User: What surface does this minibinder cover? Its target is trafficking protein particle complex subunit 2-like protein from Cryptophyceae.

Target sequence: MIECLCIIEKDNFPALLRVYSGGKDLNKYHYMCYCAIDIFEEKEQAARAGGVGKQVDSYLGTLYPAQEHKIHGYITNTGVRMVMILDEKDGKDGSLVKAFFKKLHSLHAECVSNPFHRDGQPIVSKKLERDLEALVRLWNSDAFSLR

Starting binder: SKIRAQQAELLDVLVKLANENAEEFKKGMPRAFKFIQELIQQIKDMIENGEDEEQTTVNLETLIEFHETMANRIFGNGKEQTAKPRKLLERIRQ

Predicted structure:
């Protein structure tokens, strides 16, 4: 199941942070997202040092190993970074994870195409929230598909 | 009381580990390390003020997990570094 989704915009601003696990775990997901920022920057620096082009695939796979979580990363061609934290027992493969990120990217792109959108502020789109909730429900009910 | 003393002991061990690794953690994972320092201060305040004992223990477990993750990424020895902290956590939960 999805435990956390995060969208990180310019200047390392977490424009979206949604925690789907309840209780007293909020600090844990904040720390995981901060770990992810450091790792995104490491991979971006390595890509610049390694030559032309950033990477072949926007989906970075698992950003770092964790015992009870699967922490996936995605970076768009405009430098927006996305984090998906799964329960360790979530059995869906990387092709489904990548497909989810592509849909999340599309939702974010629709949201930021609005002329009133301001970088450095939390996302406040009701449409994004509804569509994201629907995607998360599909994922958590094993109804999510590559399309 | 006894649980608060055990929490303070566990925090002292974790602070010493963070200080020992500070240069490499700052270099390799600067944002993660800054958050570790903030969490340490939050736990100190919770212990001193007698705040939510259960949440204080949850925050200490989070600090252990985060330290293990950073130590694994930078040194490859996260479980070794956190073995003693994890024993102390188990005693708090008994």
């Amino acid at each position: 199941m999805i435990e956390c989704l995060c969208i990180i915009e310019k200047d390392n601003f977490p424009a979206l942070l949604r925690v789907y696990s309840g209780g007293k775990d909020l600090n844990k997901y904040h720390y995981m997202c901060y770990c992810a920022i450091d790792i995104f920057e490491e991979k971006e620096q390595a890509a610049r040092a390694g030559g032309v082009g950033k990477q072949v695939d926007s989906y970075l796979g698992t950003l770092y190993p964790a015992q009870e979580h699967k922490i996936h990363g995605y970076i768009t061609n405009t430098g927006v970074r996305m984090v998906m934290i799964l329960d360790e027992k979530d059995g869906k493969d990387g092709s489904l994870v990548k497909a989810f990120f592509k849909k999340l990217h599309s939702l974010h792109a629709e949201c930021v195409s609005n002329p009133f959108h301001r970088d450095g502020q939390p996302i406040v789109s009701k449409k994004l929230e509804r569509d994201l909730e629907a995607l998360v429900r599909l994922w958590n009910s094993d109804a999510f598909s590559l399309r | 009381s006894k649980i608060r003393a055990q929490q303070a002991e566990l925090l002292d061990v974790l602070v010493k580990l963070a200080n020992e690794n500070a240069e490499e953690f700052k270099k390799g994972m600067p944002r993660a390390f800054k958050f570790i320092q903030e969490l340490i201060q939050q736990i100190k305040d919770m212990i001193e003020n007698g705040e939510d004992e259960e949440q204080t223990t949850v925050n200490l477990e989070t600090l252990i997990e985060f330290h293990e993750t950073m130590a694994n990424r930078i040194f490859g020895n996260g479980k070794e570094q956190t073995a003693k902290p994890r024993k102390l956590l188990e005693r708090i939960r008994q």

Model: It covers a mostly helical face, where the target's Y31, Y34, C35, I37 and I39 lie between basic K24 and K28 and acidic D38, E41 and E42. The binder meets it mainly with its second and third helices. All structures and outcomes here come from computational prediction, not measurement.

User: What does M29->R do in the binder?

Model: M29, in a loop, rests against the target's C35 and D38. Predicted binding is unchanged, so the starting design remains the template, the base for further mutations. Arginine keeps the D38 contact and trades C35 for a salt bridge to target E42, perhaps an even exchange.

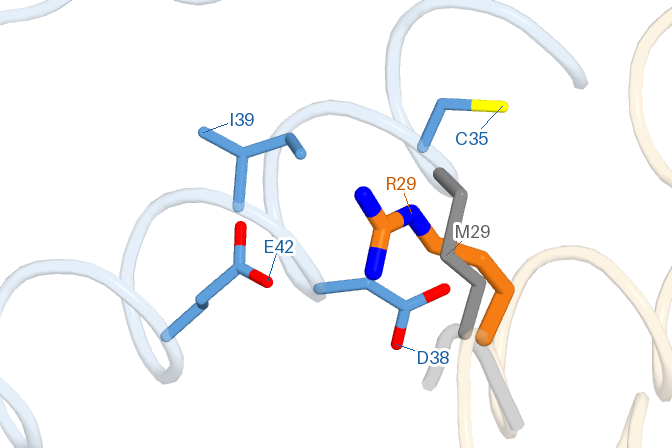
M29->R beside target C35, D38, I39 and E42, with the old side chain gray, the new one orange and target residues blue. In every panel, a dashed line is a polar contact in that particular model; only those that persist from model to model count as bonds in the text.

User: And A32->V with Q55->L?

Model: A32 in helix 2 sits on target C35 and hydrogen-bonds to D38 through its backbone, while Q55 in helix 3 bonds to the backbone of target K24. Predicted binding is far weaker, and no reliable pose emerges. Valine may crowd a tight spot, and leucine cannot make glutamine's hydrogen bond.

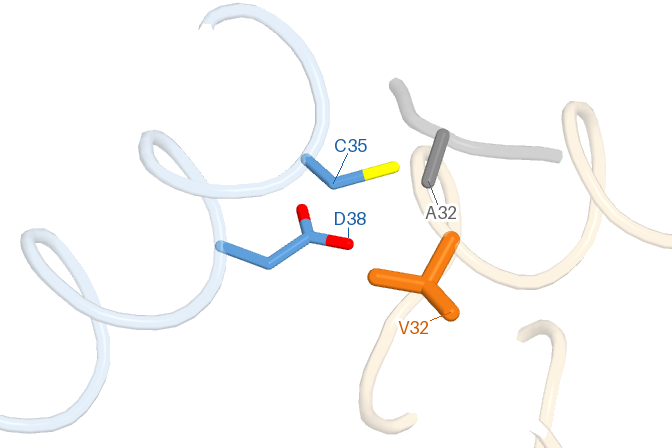
A32->V with target C35 and D38.

User: What about D52->N?

Model: This loop aspartate has no lasting contact with the target. The mutation is predicted to be neutral and is not kept. Asparagine makes no lasting contact either, although binder F66 and M70 now reach target N27 and Y31, respectively.

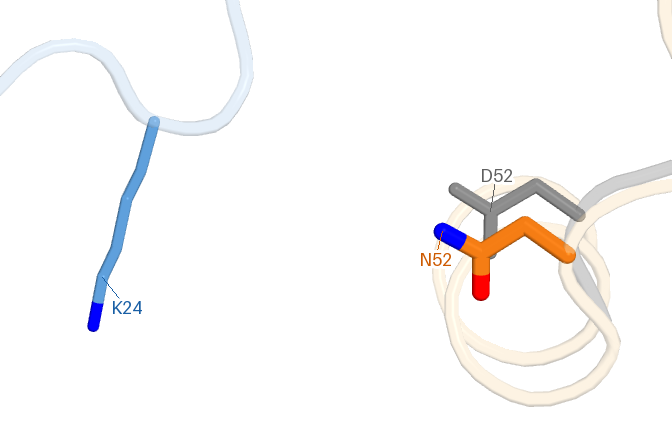
D52->N with target K24.

User: How does P30->Y with E68->A fare?

Model: P30 in helix 2 grazes target D38, and E68 in helix 3 grazes target Q67. The variant ranks far lower and cannot be placed with confidence. Proline may help shape the start of its helix, but such light contacts do not explain the loss.

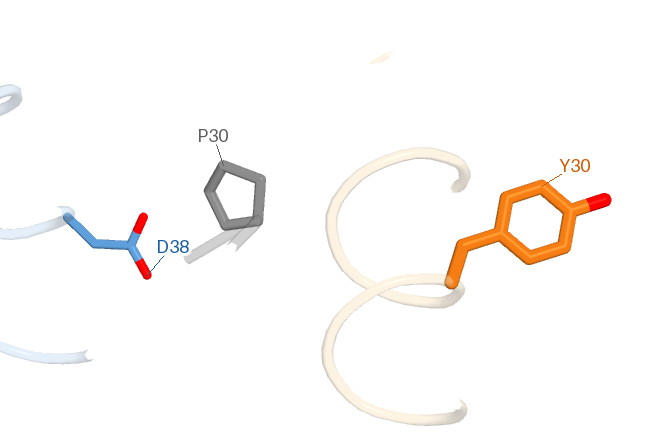
P30->Y near target D38, with the variant laid onto the template's pose.

User: Suppose P30->V is paired with E65->A?

Model: P30 lies at the edge of target D38, and E65 in helix 3 forms a salt bridge with target K28. The pair is computed to be highly unfavorable, with no dependable pose. Losing proline's rigidity, the charge pair or both could be responsible.

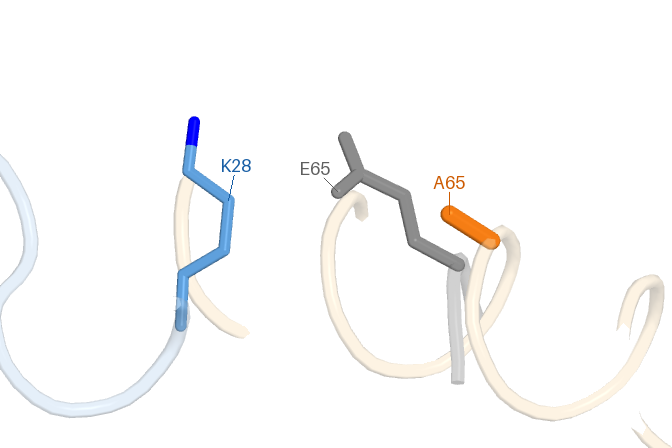
E65->A with target K28.

User: What happens with E54->M and K79->R?

Model: Neither E54 in helix 3 nor K79 in helix 4 steadily engages the target. Predicted binding is essentially unchanged, and the template stays. M54 remains uninvolved and R79 only brushes target Q67, probably too little to matter.

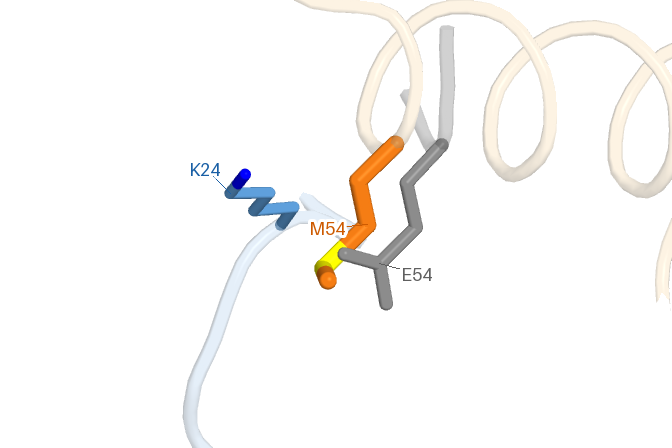
E54->M with target K24.

User: And A32->I with E68->N?

Model: A32 nestles against target C35 and D38, whereas E68 hardly reaches target Q67. These mutations are predicted to be strongly deleterious, leaving the pose uncertain. Both branched replacements for A32 accompany large losses, suggesting little room there, though neither is tested alone.

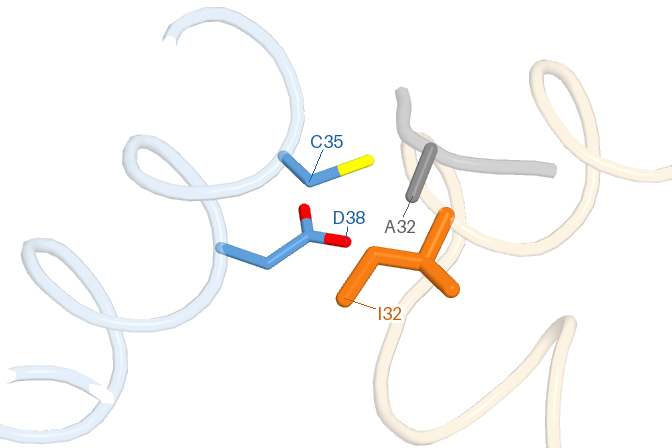
A32->I with target C35 and D38.

User: What do Q42->S and M70->P do together?

Model: Q42 in helix 2 skims target N27, and M70 in helix 3 has no steady partner. Predicted binding is stronger, and this variant becomes the template. S42 is clear of the target, P70 lightly meets its Y31 and C35, and binder P30 settles onto its D38. Proline usually disturbs a helix, so a local reshaping might improve the fit, but either mutation could be responsible.

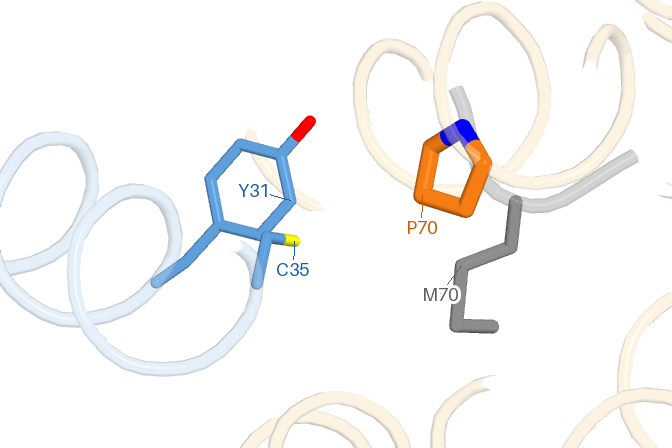
M70->P with target Y31 and C35.

User: How about H67->F?

Model: H67 in helix 3 makes no regular target contact. The variant ranks level with the template and is not adopted. Phenylalanine also stays off the interface, which probably explains the indifference, although binder M29 loses its contact with target D38.

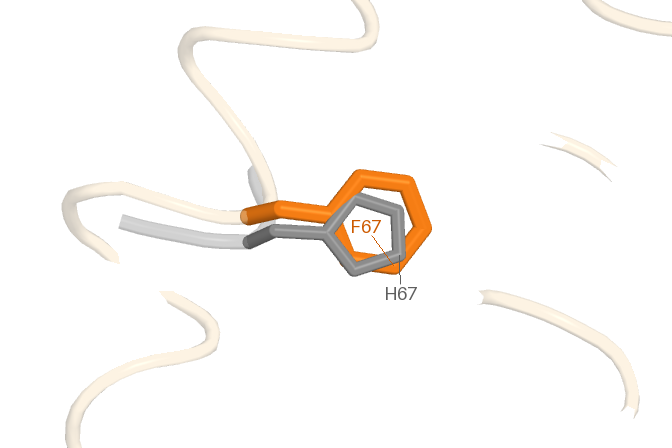
H67->F, with no target residue near enough to draw.

User: What of G28->N with Q55->M?

Model: G28 in helix 1 just reaches target D38, while Q55 lies against target K24 and bonds to its backbone. Predicted binding is sharply reduced. Neither new residue holds a contact, and binder L39 and N59 let go of target N27, despite added contacts at target Y31 and K28. Like leucine, methionine lacks glutamine's amide, so that bond may matter, though losing glycine's flexibility could also contribute.

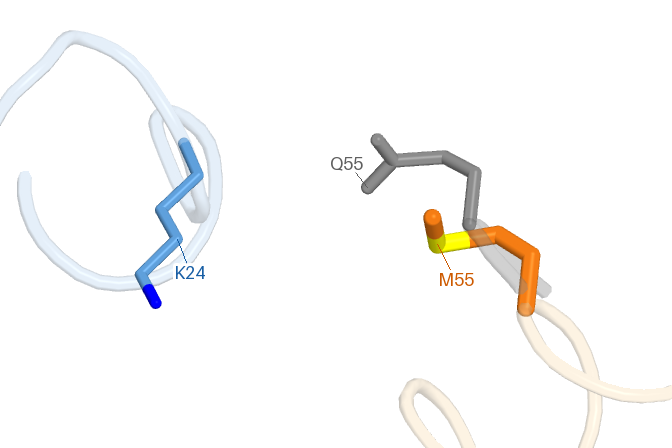
Q55->M with target K24.

User: And M29->A with P30->K?

Model: M29 now covers target C35, D38 and I39, with P30 also on D38. This variant ranks lower. A29 only grazes D38, K30 grazes D38 and E41, and the pose shifts, giving up contacts with target N27 and K24. Since arginine is tolerated at binder position 29, side-chain length may count there, but losing the proline is also a plausible cause.

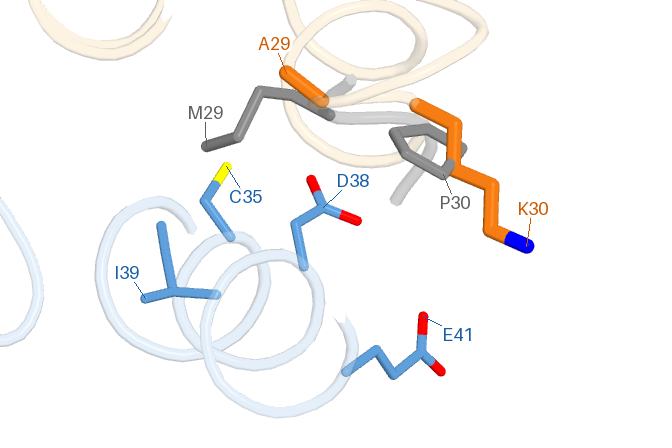
M29->A and P30->K with target C35, D38, I39 and E41.

User: What does T62->V do?

Model: T62 in helix 3 leans on target Y31. The mutation is predicted to be beneficial and joins the template. Valine contacts target N27 and K28 as well as Y31. It keeps threonine's branched shape while replacing a hydroxyl with a methyl, which likely suits the aromatic ring and the lysine's hydrocarbon stem.

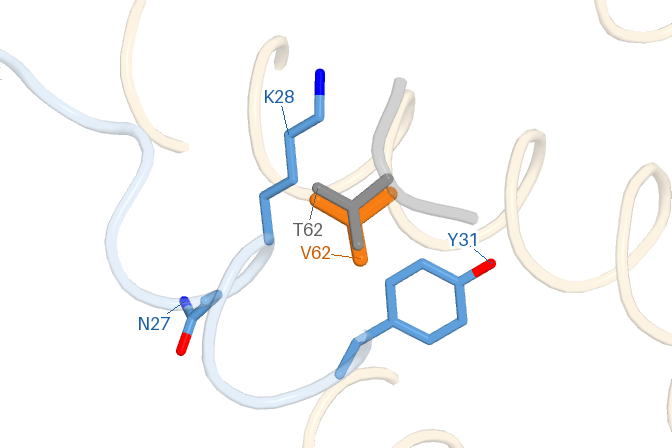
T62->V with target N27, K28 and Y31.

User: How do R31->Q and F66->L fare?

Model: R31 in helix 2 touches target N12, I37 and D38, forms salt bridges with D38 and E41, and bonds to D38 through its backbone. F66 in helix 3 rests on target Y31. Predicted binding is much weaker. Q31 loses the salt bridges but keeps the backbone bond and lies against target Y34, I37 and D38. L66 still meets Y31, while binder V62 and E65 lose target K28. Either the lost charge or the lost ring might be the cause.

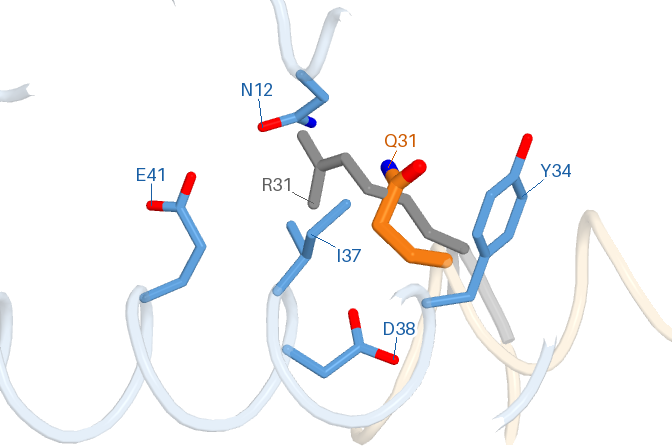
R31->Q with target N12, Y34, I37, D38 and E41.

User: And R31->Q with I36->Q?

Model: R31 again starts out paired with target D38 and E41, and I36 in helix 2 faintly contacts target Y31. This combination is computed to be favorable and becomes the template. Q31 lies against target Y34, I37 and D38 with its backbone bond intact, while Q36 has no steady partner. The arginine's salt bridges thus appear dispensable, casting suspicion on F66->L in the previous variant, though neither glutamine can take sole credit here.

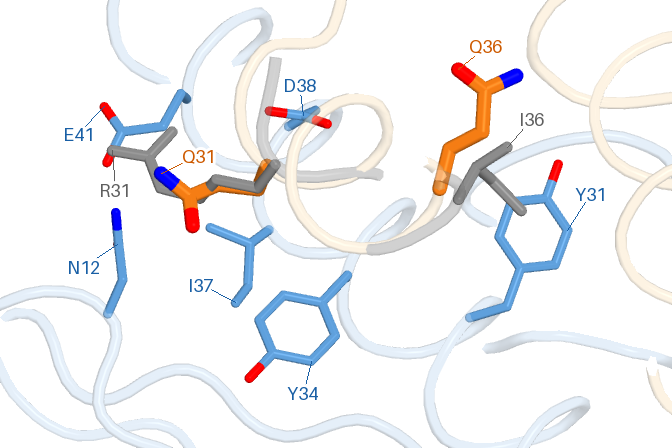
R31->Q and I36->Q with target N12, Y31, Y34, I37, D38 and E41.

User: What about K16->E with F66->L?

Model: K16 in helix 1 is outside the interface, while F66 presses on target Y31 and makes a backbone hydrogen bond to it. Predicted binding is reduced. Leucine still touches Y31 but loses the bond, and contacts from binder L39 to target N27 and from binder D52 and E54 to target K24 disappear. The larger ring may help seat the whole helix.

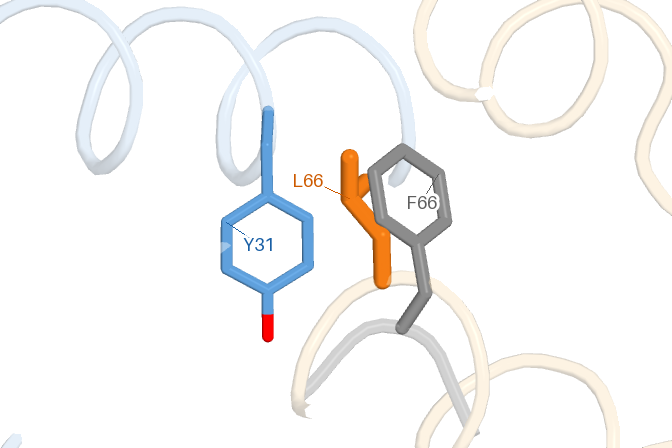
F66->L with target Y31.

User: And Q6->K with F66->L?

Model: Q6 in helix 1 has no stable target contact, and F66 sits on target Y31. The pair is predicted to be deleterious. L66 again touches Y31 without the backbone bond, and binder L39 and E54 release target N27 and K24. Losses with different partners implicate the leucine, although it is never tested alone.

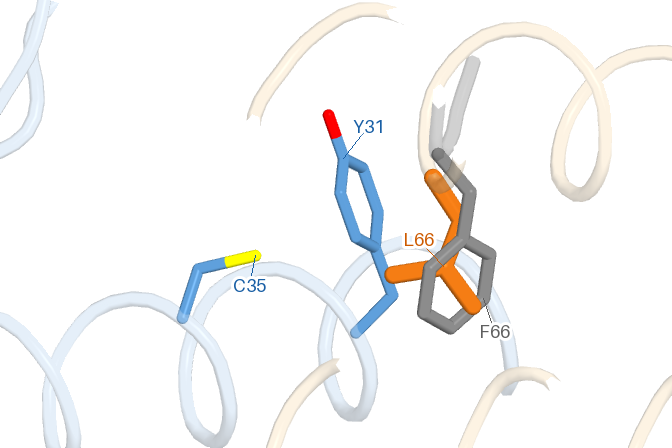
F66->L with target Y31 and C35.

User: What does Q6->K do with H67->F?

Model: Neither Q6 nor H67 steadily touches the target. The variant ranks far lower. The new residues stay off the interface too, yet binder L39 loses target N27, and binder D52 and E54 lose contacts with target K24. Direct contacts do not explain this, particularly as H67->F is neutral on an earlier template.

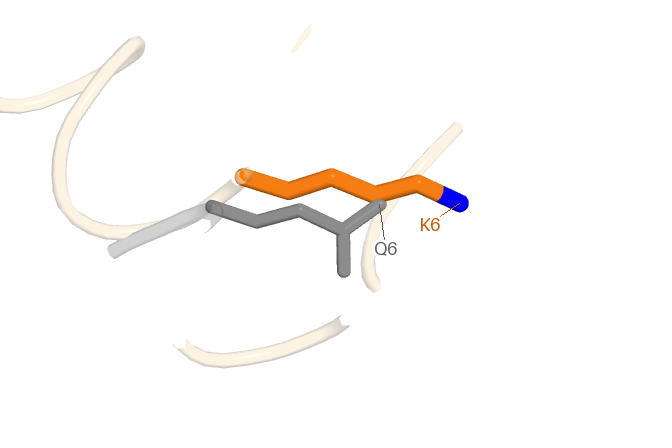
Q6->K, with no target residue near enough to draw.

User: Which design is best overall?

Model: It is the template carrying Q42->S, M70->P, T62->V, R31->Q and I36->Q. Its predicted binding is far stronger than the starting design's, and its interface is modelled with confidence.

Final binder: SKIRAQQAELLDVLVKLANENAEEFKKGMPQAFKFQQELIQSIKDMIENGEDEEQTTVNLEVLIEFHETPANRIFGNGKEQTAKPRKLLERIRQ

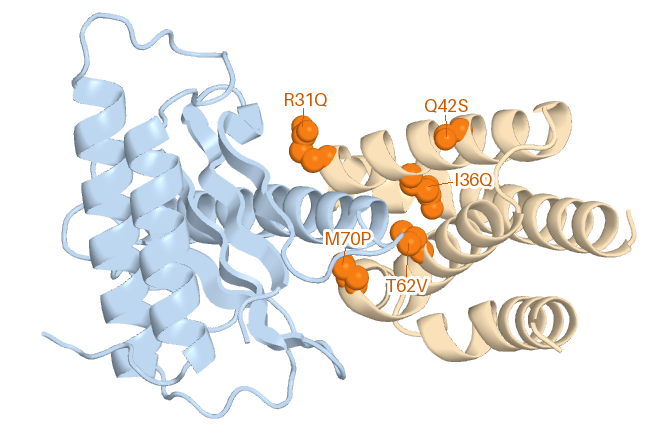
The final complex, with the target pale blue, the binder pale orange and side chains that differ from the start as orange spheres.

User: So what does this target want from a binder?

Model: The predictions favor a nonpolar center. Binder F35 spans target N27, H30, Y31 and Y34, L39 meets N27, and aromatic F66 joins P70 on Y31. Valine at binder position 62, against target N27 and K28, is the one gain traced to a single mutation. Near target C35 and D38, the preference seems to be for small A32, a long side chain at 29, and backbone hydrogen bonds from 31 and 32, with no need for a positive charge at 31.

Polar residues hold the modelled edges. Binder Q55 bonds to the backbone of target K24, D52 and E54 pair with that lysine's charge, N59 bonds to target N27, and R73 pairs with target E42.

The predictions disfavor branched residues at binder position 32, nonpolar replacements for Q55, leucine at 66 and replacing P30, although all of these warnings rest on paired mutations. Even positions away from the interface cannot be assumed free to change.